User: The target is a ferritin-like domain-containing protein from Bacillota: MEQNNSNYQMHNNQQLQMEFEGLKQAVQGEMNDGLFYNYLISKAPTDEEKVILSAIKEEELRHSKQFEGIYRDFTGMGIKTDGYEKFEIPTSYFSGIKNALFNELRDVVKYRAIRRRLPEGVYKDLVFDIITDELMHASMLNYLLTLDNKKK

The starting minibinder is: MDDLEKLFDNFYKLLKIEFEDDDDEEDIKELQKAMLKAFLRFAKFLKKNGMPKLLQELFKAFEKMKEEFDFDEDDVKEFIKIIDEAEKQ

Predicted starting complex, target first:
């Protein structure tokens, strides 16, 4: 007999609500980040910077769908997001890139917390892959900061 | 100018801040593993998009980090292979 009351049928208990809330916030956050990157692309001064920012945006949108997929697999429900939310327009392109960099690093912290609570297997591996992408994005954004700092 | 080494100094400093909030040795090792794979993905992206100057700066940062982190030897070999292939283009 399967003893899975907590693992299969009990994803509605109080312990799992924190994991579900983290996933919901991740989906919303990744969608909002995608919108913010659209703004940055529109202000980027060079094609090289647009290429880098566009790659990040595409991955942010994929991450949103991947987190929603995890949520749907556990709950059977979709996430109701109204994702183009108010983001604060930065005072400059440079400050926007700086804000994006730190946001990527904060997402690493948040996503590592989500990952610790997932069961071993494909979901834990998927979130590790997302964390790897967030670190790559932070590297890319730090590069953009060095370019724009030189122009000062 | 030679400013991308500073890129990874800033990165290292930011990661140390996050390490202070997470003192589990296994979690630290996983973060280091993720960072190396992020470098690999960045290197592949730079090679694909024809950005060899940045790829060389990324390699310099990688060499410095290899002295500080316990990187998986297979991942190190893969990074070096990407660099070698990019230089032949």

Where do they meet?

Model: The binder's first two helices cover a hydrophobic stretch of the target's helices, including Leu105, Phe128, Leu135, Met136 and Tyr143. Nearby, the target offers positive Arg112, Arg115 and Arg116 and negative Asp129 and Asp133. All structures and outcomes here are computed, with no experimental confirmation.

User: What do E18D, D22E and A34Q do?

Model: Predicted binding is far weaker. Originally, binder Asp22 pairs with target Arg112, and binder Ala34 rests on target Phe128. The variant cannot be placed reliably, so its contacts offer no explanation.

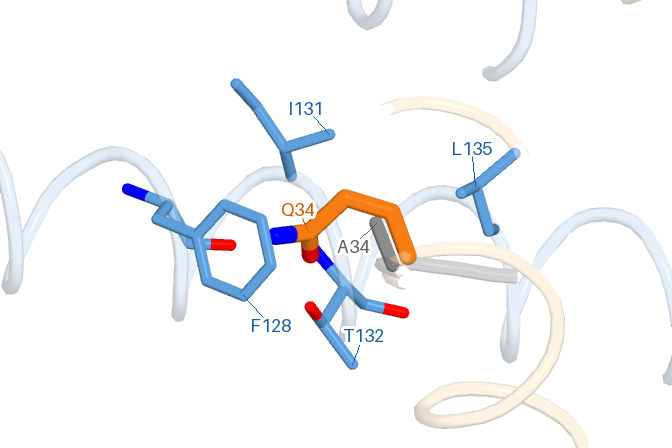
A34Q overlaid on the earlier pose, with the old side chain gray, the new one orange, and target Phe128, Ile131, Thr132 and Leu135 blue. Throughout, dashed lines are the polar contacts of just the one model drawn; only those that persist from model to model count as bonds in the text.

User: What about D23E and R41K?

Model: The modelled interaction gets stronger, making this the incumbent, the design that further mutations build on. In binder helix 2, Lys41 keeps arginine's salt bridges to target Asp129 and Asp133 and adds a hydrogen bond to Thr132. That may be the gain, since binder loop position 23 makes no lasting contact before or after.

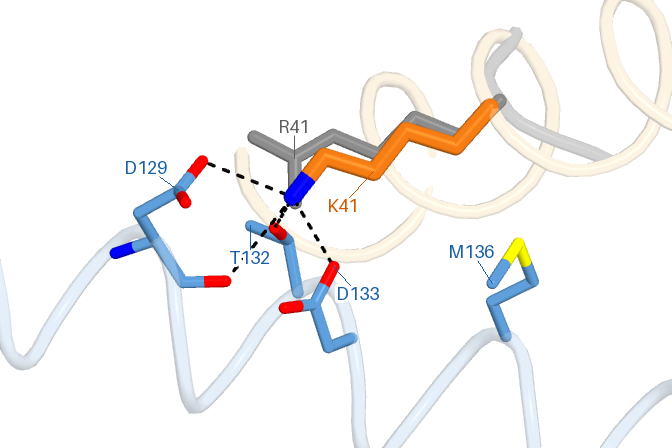
R41K beside target Asp129, Thr132, Asp133 and Met136.

User: And E18L, A34G and K37R?

Model: Predicted binding is essentially unchanged, so the incumbent stays. Binder position 18 trades target Val109 for Leu105, position 34 now only grazes target Phe128, and position 37 stays against target Thr132. Small gains and losses may cancel.

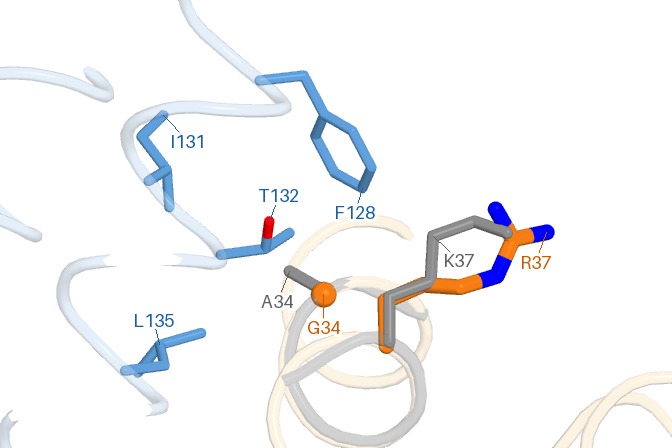
A34G and K37R near target Phe128, Ile131, Thr132 and Leu135.

User: How do F8L and E30R fare?

Model: They make the modelled interaction much weaker. Binder Glu30 forms a salt bridge with target Arg115, and arginine puts like charges together instead. Repulsion plausibly outweighs the new contact between binder Leu8 and target Ser139.

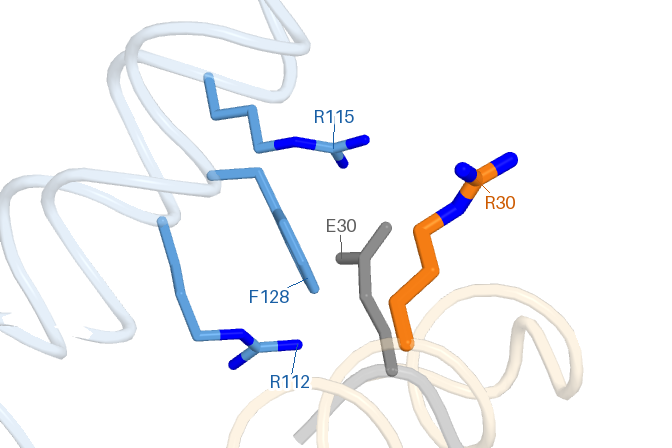
E30R with target Arg112, Arg115 and Phe128.

User: What happens with A34F and A38E?

Model: Predicted binding is weaker, and the binder sits differently. Its Phe34 reaches beyond target Phe128 to Asp129 and Thr132. However, its Glu38 loses alanine's contact with target Leu135 and lies near target Glu59 and Asp133, which probably repel it.

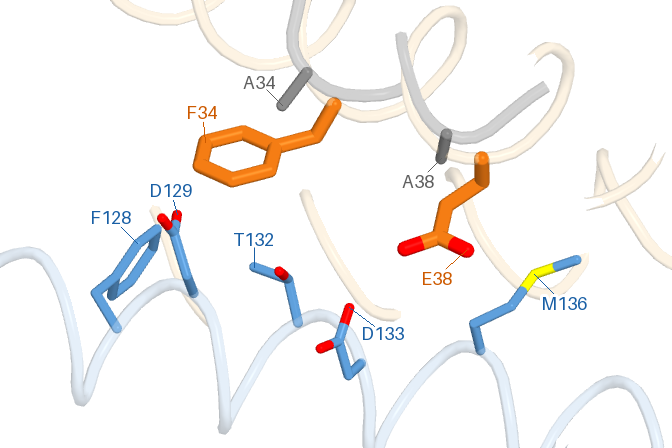
A34F and A38E, with the old binder overlaid on the new pose, near target Phe128, Asp129, Thr132, Asp133 and Met136.

User: And F19L with K41L?

Model: The modelled interaction gets far weaker. Binder Leu41 touches target Met136 but cannot replace lysine's salt bridges and hydrogen bonds, a likely cost. Binder position 19 also loses target Val109, so the blame may be shared.

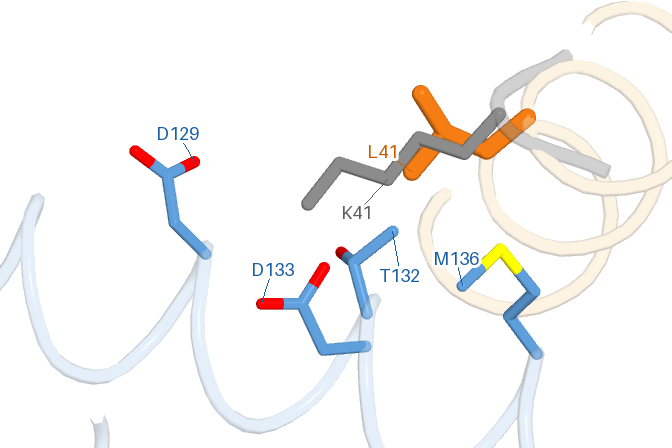
K41L beside target Asp129, Thr132, Asp133 and Met136.

User: What do L7Y, F39M and L54V give?

Model: Stronger predicted binding, and all three join the incumbent. In binder helix 1, position 7 moves from target Asn142 to Thr146. Target Tyr143 gains binder Leu4 and keeps its contact with position 54, while binder Met39 has no stable partner. Better packing around Tyr143 may help, though no mutation is tested alone.

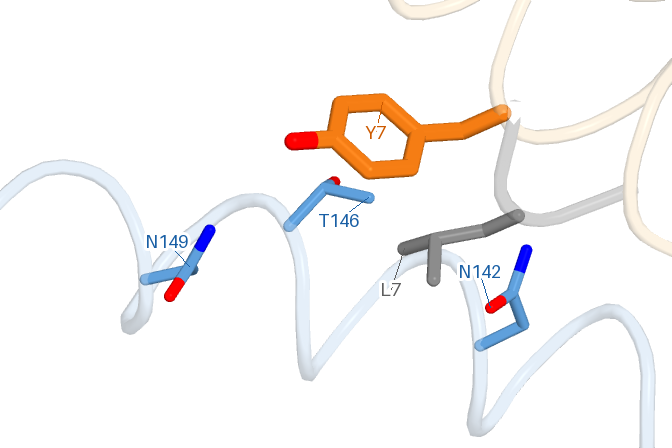
L7Y near target Asn142, Thr146 and Asn149.

User: How about F8S and V54S?

Model: Predicted binding is much weaker, with no dependable placement of the binder. The incumbent's Phe8 and Val54 both lie against target Tyr143. Small polar serines would presumably strip away that hydrophobic cover and might loosen the binder's own fold.

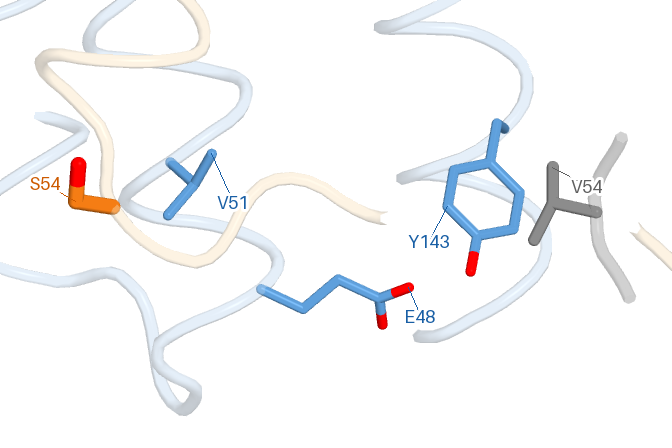
V54S overlaid on the earlier pose, near target Glu48, Val51 and Tyr143.

User: What comes of L4A and F45Q?

Model: A far weaker modelled interaction. Binder Phe45 fills a hydrophobic patch of target Val51, Ile52, Ala55 and Met140, whereas glutamine only brushes Ala55 and Glu59. Binder position 4 also lets go of target Tyr143. Both losses of nonpolar packing could contribute.

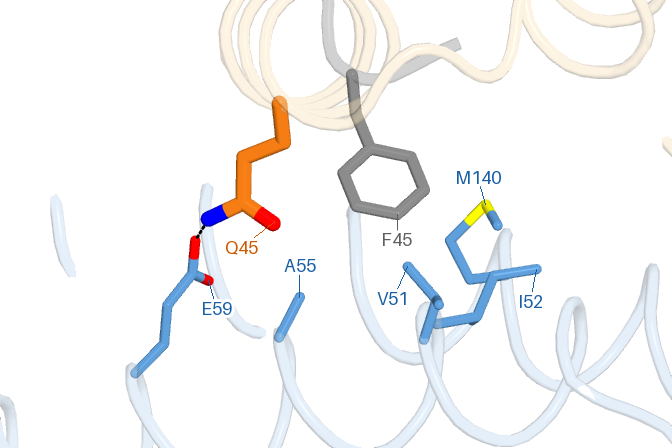
F45Q with target Val51, Ile52, Ala55, Glu59 and Met140.

User: And L15M with A34H?

Model: Predicted binding weakens sharply, even though both residues gain contacts. Binder Met15 adds target Leu135, and binder His34 adds target Ile131, Leu135 and a hydrogen bond to Thr132. Elsewhere, binder Glu23 loses the salt bridges it makes in the incumbent with target Arg112 and Arg116, and binder Leu31 leaves Arg112. The new side chains may disturb the neighbouring fit.

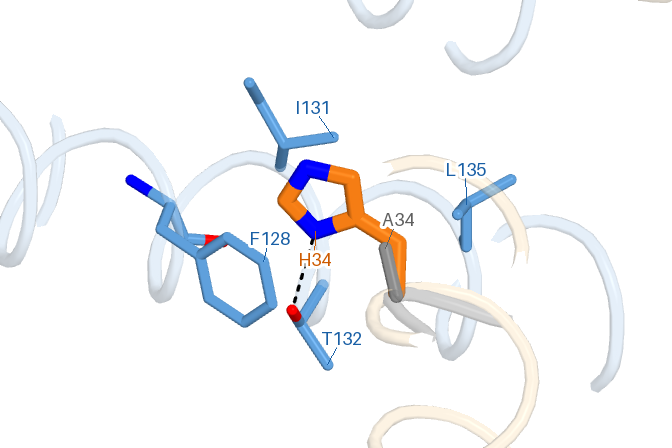
A34H beside target Phe128, Ile131, Thr132 and Leu135.

User: What about E23I, A34V and K41H?

Model: The modelled interaction is much weaker, and the variant's position is uncertain. The incumbent's Glu23 pairs with target arginines and its Lys41 with target aspartates. Isoleucine and a mostly neutral histidine would likely forfeit those attractions, while valine adds bulk near target Phe128.

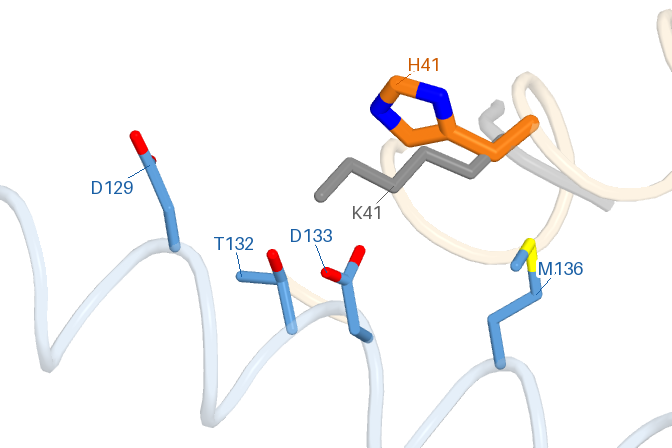
K41H with target Asp129, Thr132, Asp133 and Met136.

User: How does the variant with L31M and A38E do?

Model: Its predicted binding is far weaker, and the binder shifts. Its Ala38 sits on target Thr132, Leu135 and Met136, but glutamate merely skims Ser139, suggesting that this largely nonpolar spot disfavors a negative charge. Binder positions 23, 27 and 31 also lose their contacts with target Arg112.

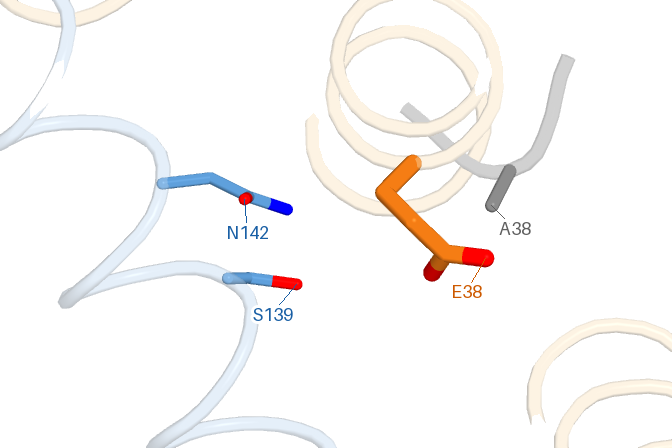
A38E, with the old binder overlaid on the new pose, near target Ser139 and Asn142.

User: And Y7T with A38Y?

Model: The modelled interaction gets stronger, and both mutations carry forward. Binder Tyr38 keeps alanine's contacts and extends to target Ser139. Binder Thr7 lies against target Tyr143 and forms hydrogen bonds with Thr146 and, through the backbone, Asn142. Broader packing, better polar pairing or both could account for the gain.

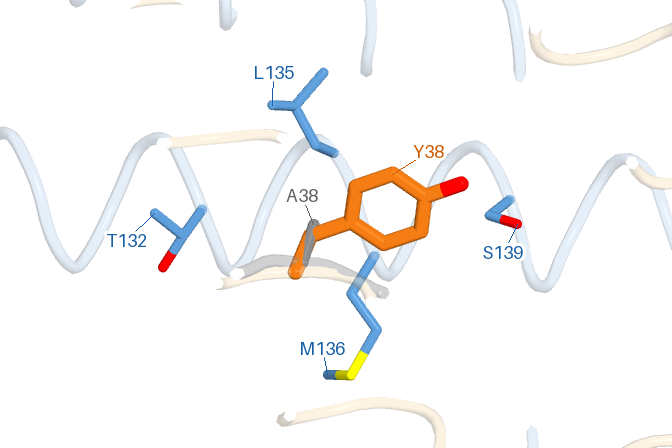
A38Y beside target Thr132, Leu135, Met136 and Ser139.

User: What do F11L and E57Y do?

Model: They leave predicted binding much weaker. Binder Phe11 covers target Ala138, Ser139 and Asn142, while leucine touches Leu105 instead. Binder Thr7 also loses target Tyr143 and Thr146. Since Tyr57 in binder helix 3 makes no persistent contact, losing the ring at position 11 is the likelier cause.

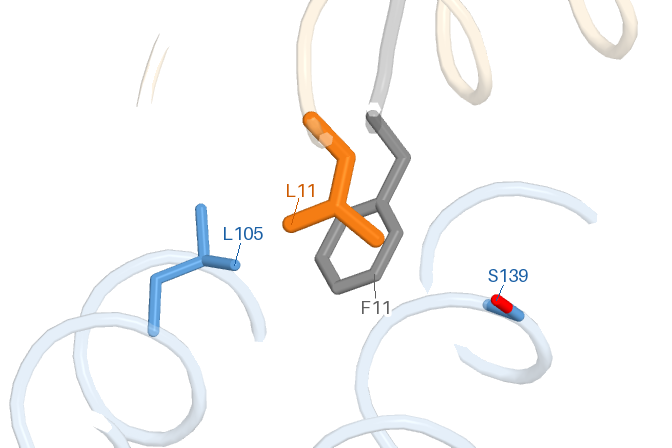
F11L, with the old binder overlaid on the new pose, near target Leu105 and Ser139.

User: And Y38A with E57Y?

Model: Predicted binding is weaker. Binder position 38 loses target Ser139, although binder Tyr57 now hydrogen-bonds to target Asn142. This fits a useful role for Tyr38, but E57Y could carry a cost of its own.

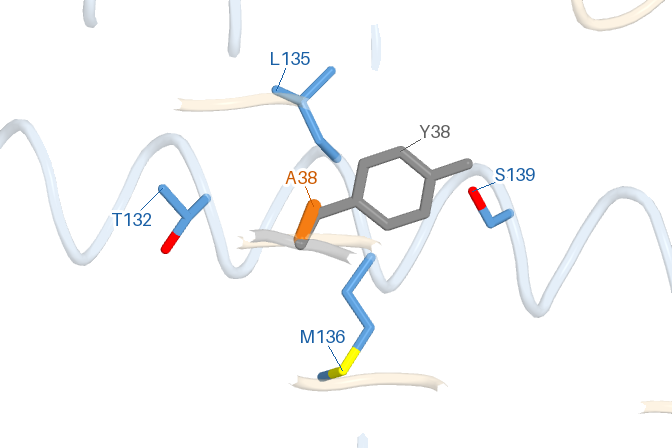
Y38A beside target Thr132, Leu135, Met136 and Ser139.

User: Which design is best overall?

Model: The incumbent carrying L7T, D23E, A38Y, F39M, R41K and L54V relative to the start. Its predicted binding is far stronger than the starting design's, and its interface is modelled with confidence.

Its sequence is: MDDLEKTFDNFYKLLKIEFEDDEDEEDIKELQKAMLKYMLKFAKFLKKNGMPKVLQELFKAFEKMKEEFDFDEDDVKEFIKIIDEAEKQ

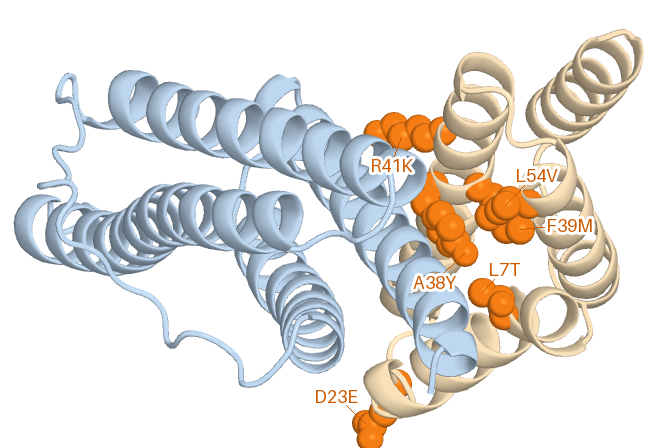
The final complex, with the target pale blue, the binder pale orange, and side chains that differ from the start as orange spheres.

User: What does this target want from a binder?

Model: The predictions favor an aromatic centre bordered by complementary charges, though the mutations come in groups, so each position's role is inferred. The centre uses binder Phe11 against target Ala138 and Ser139, binder Tyr38 and Phe42 over target Met136, and binder Phe45 by target Ile52 and Met140. Around target Tyr143, they favor hydrophobic binder residues at 4, 8 and 54, with a hydrogen-bonding threonine at 7.

At the edges, acidic binder residues at 22, 27 and 30 suit the target's arginines, and a positive side chain at 41 suits target Asp129 and Asp133. On the binder, the predictions argue against residues larger than alanine at 34, a positive charge at 30, glutamate at 38, a neutral residue at 41, and removing the rings at 11 or 45.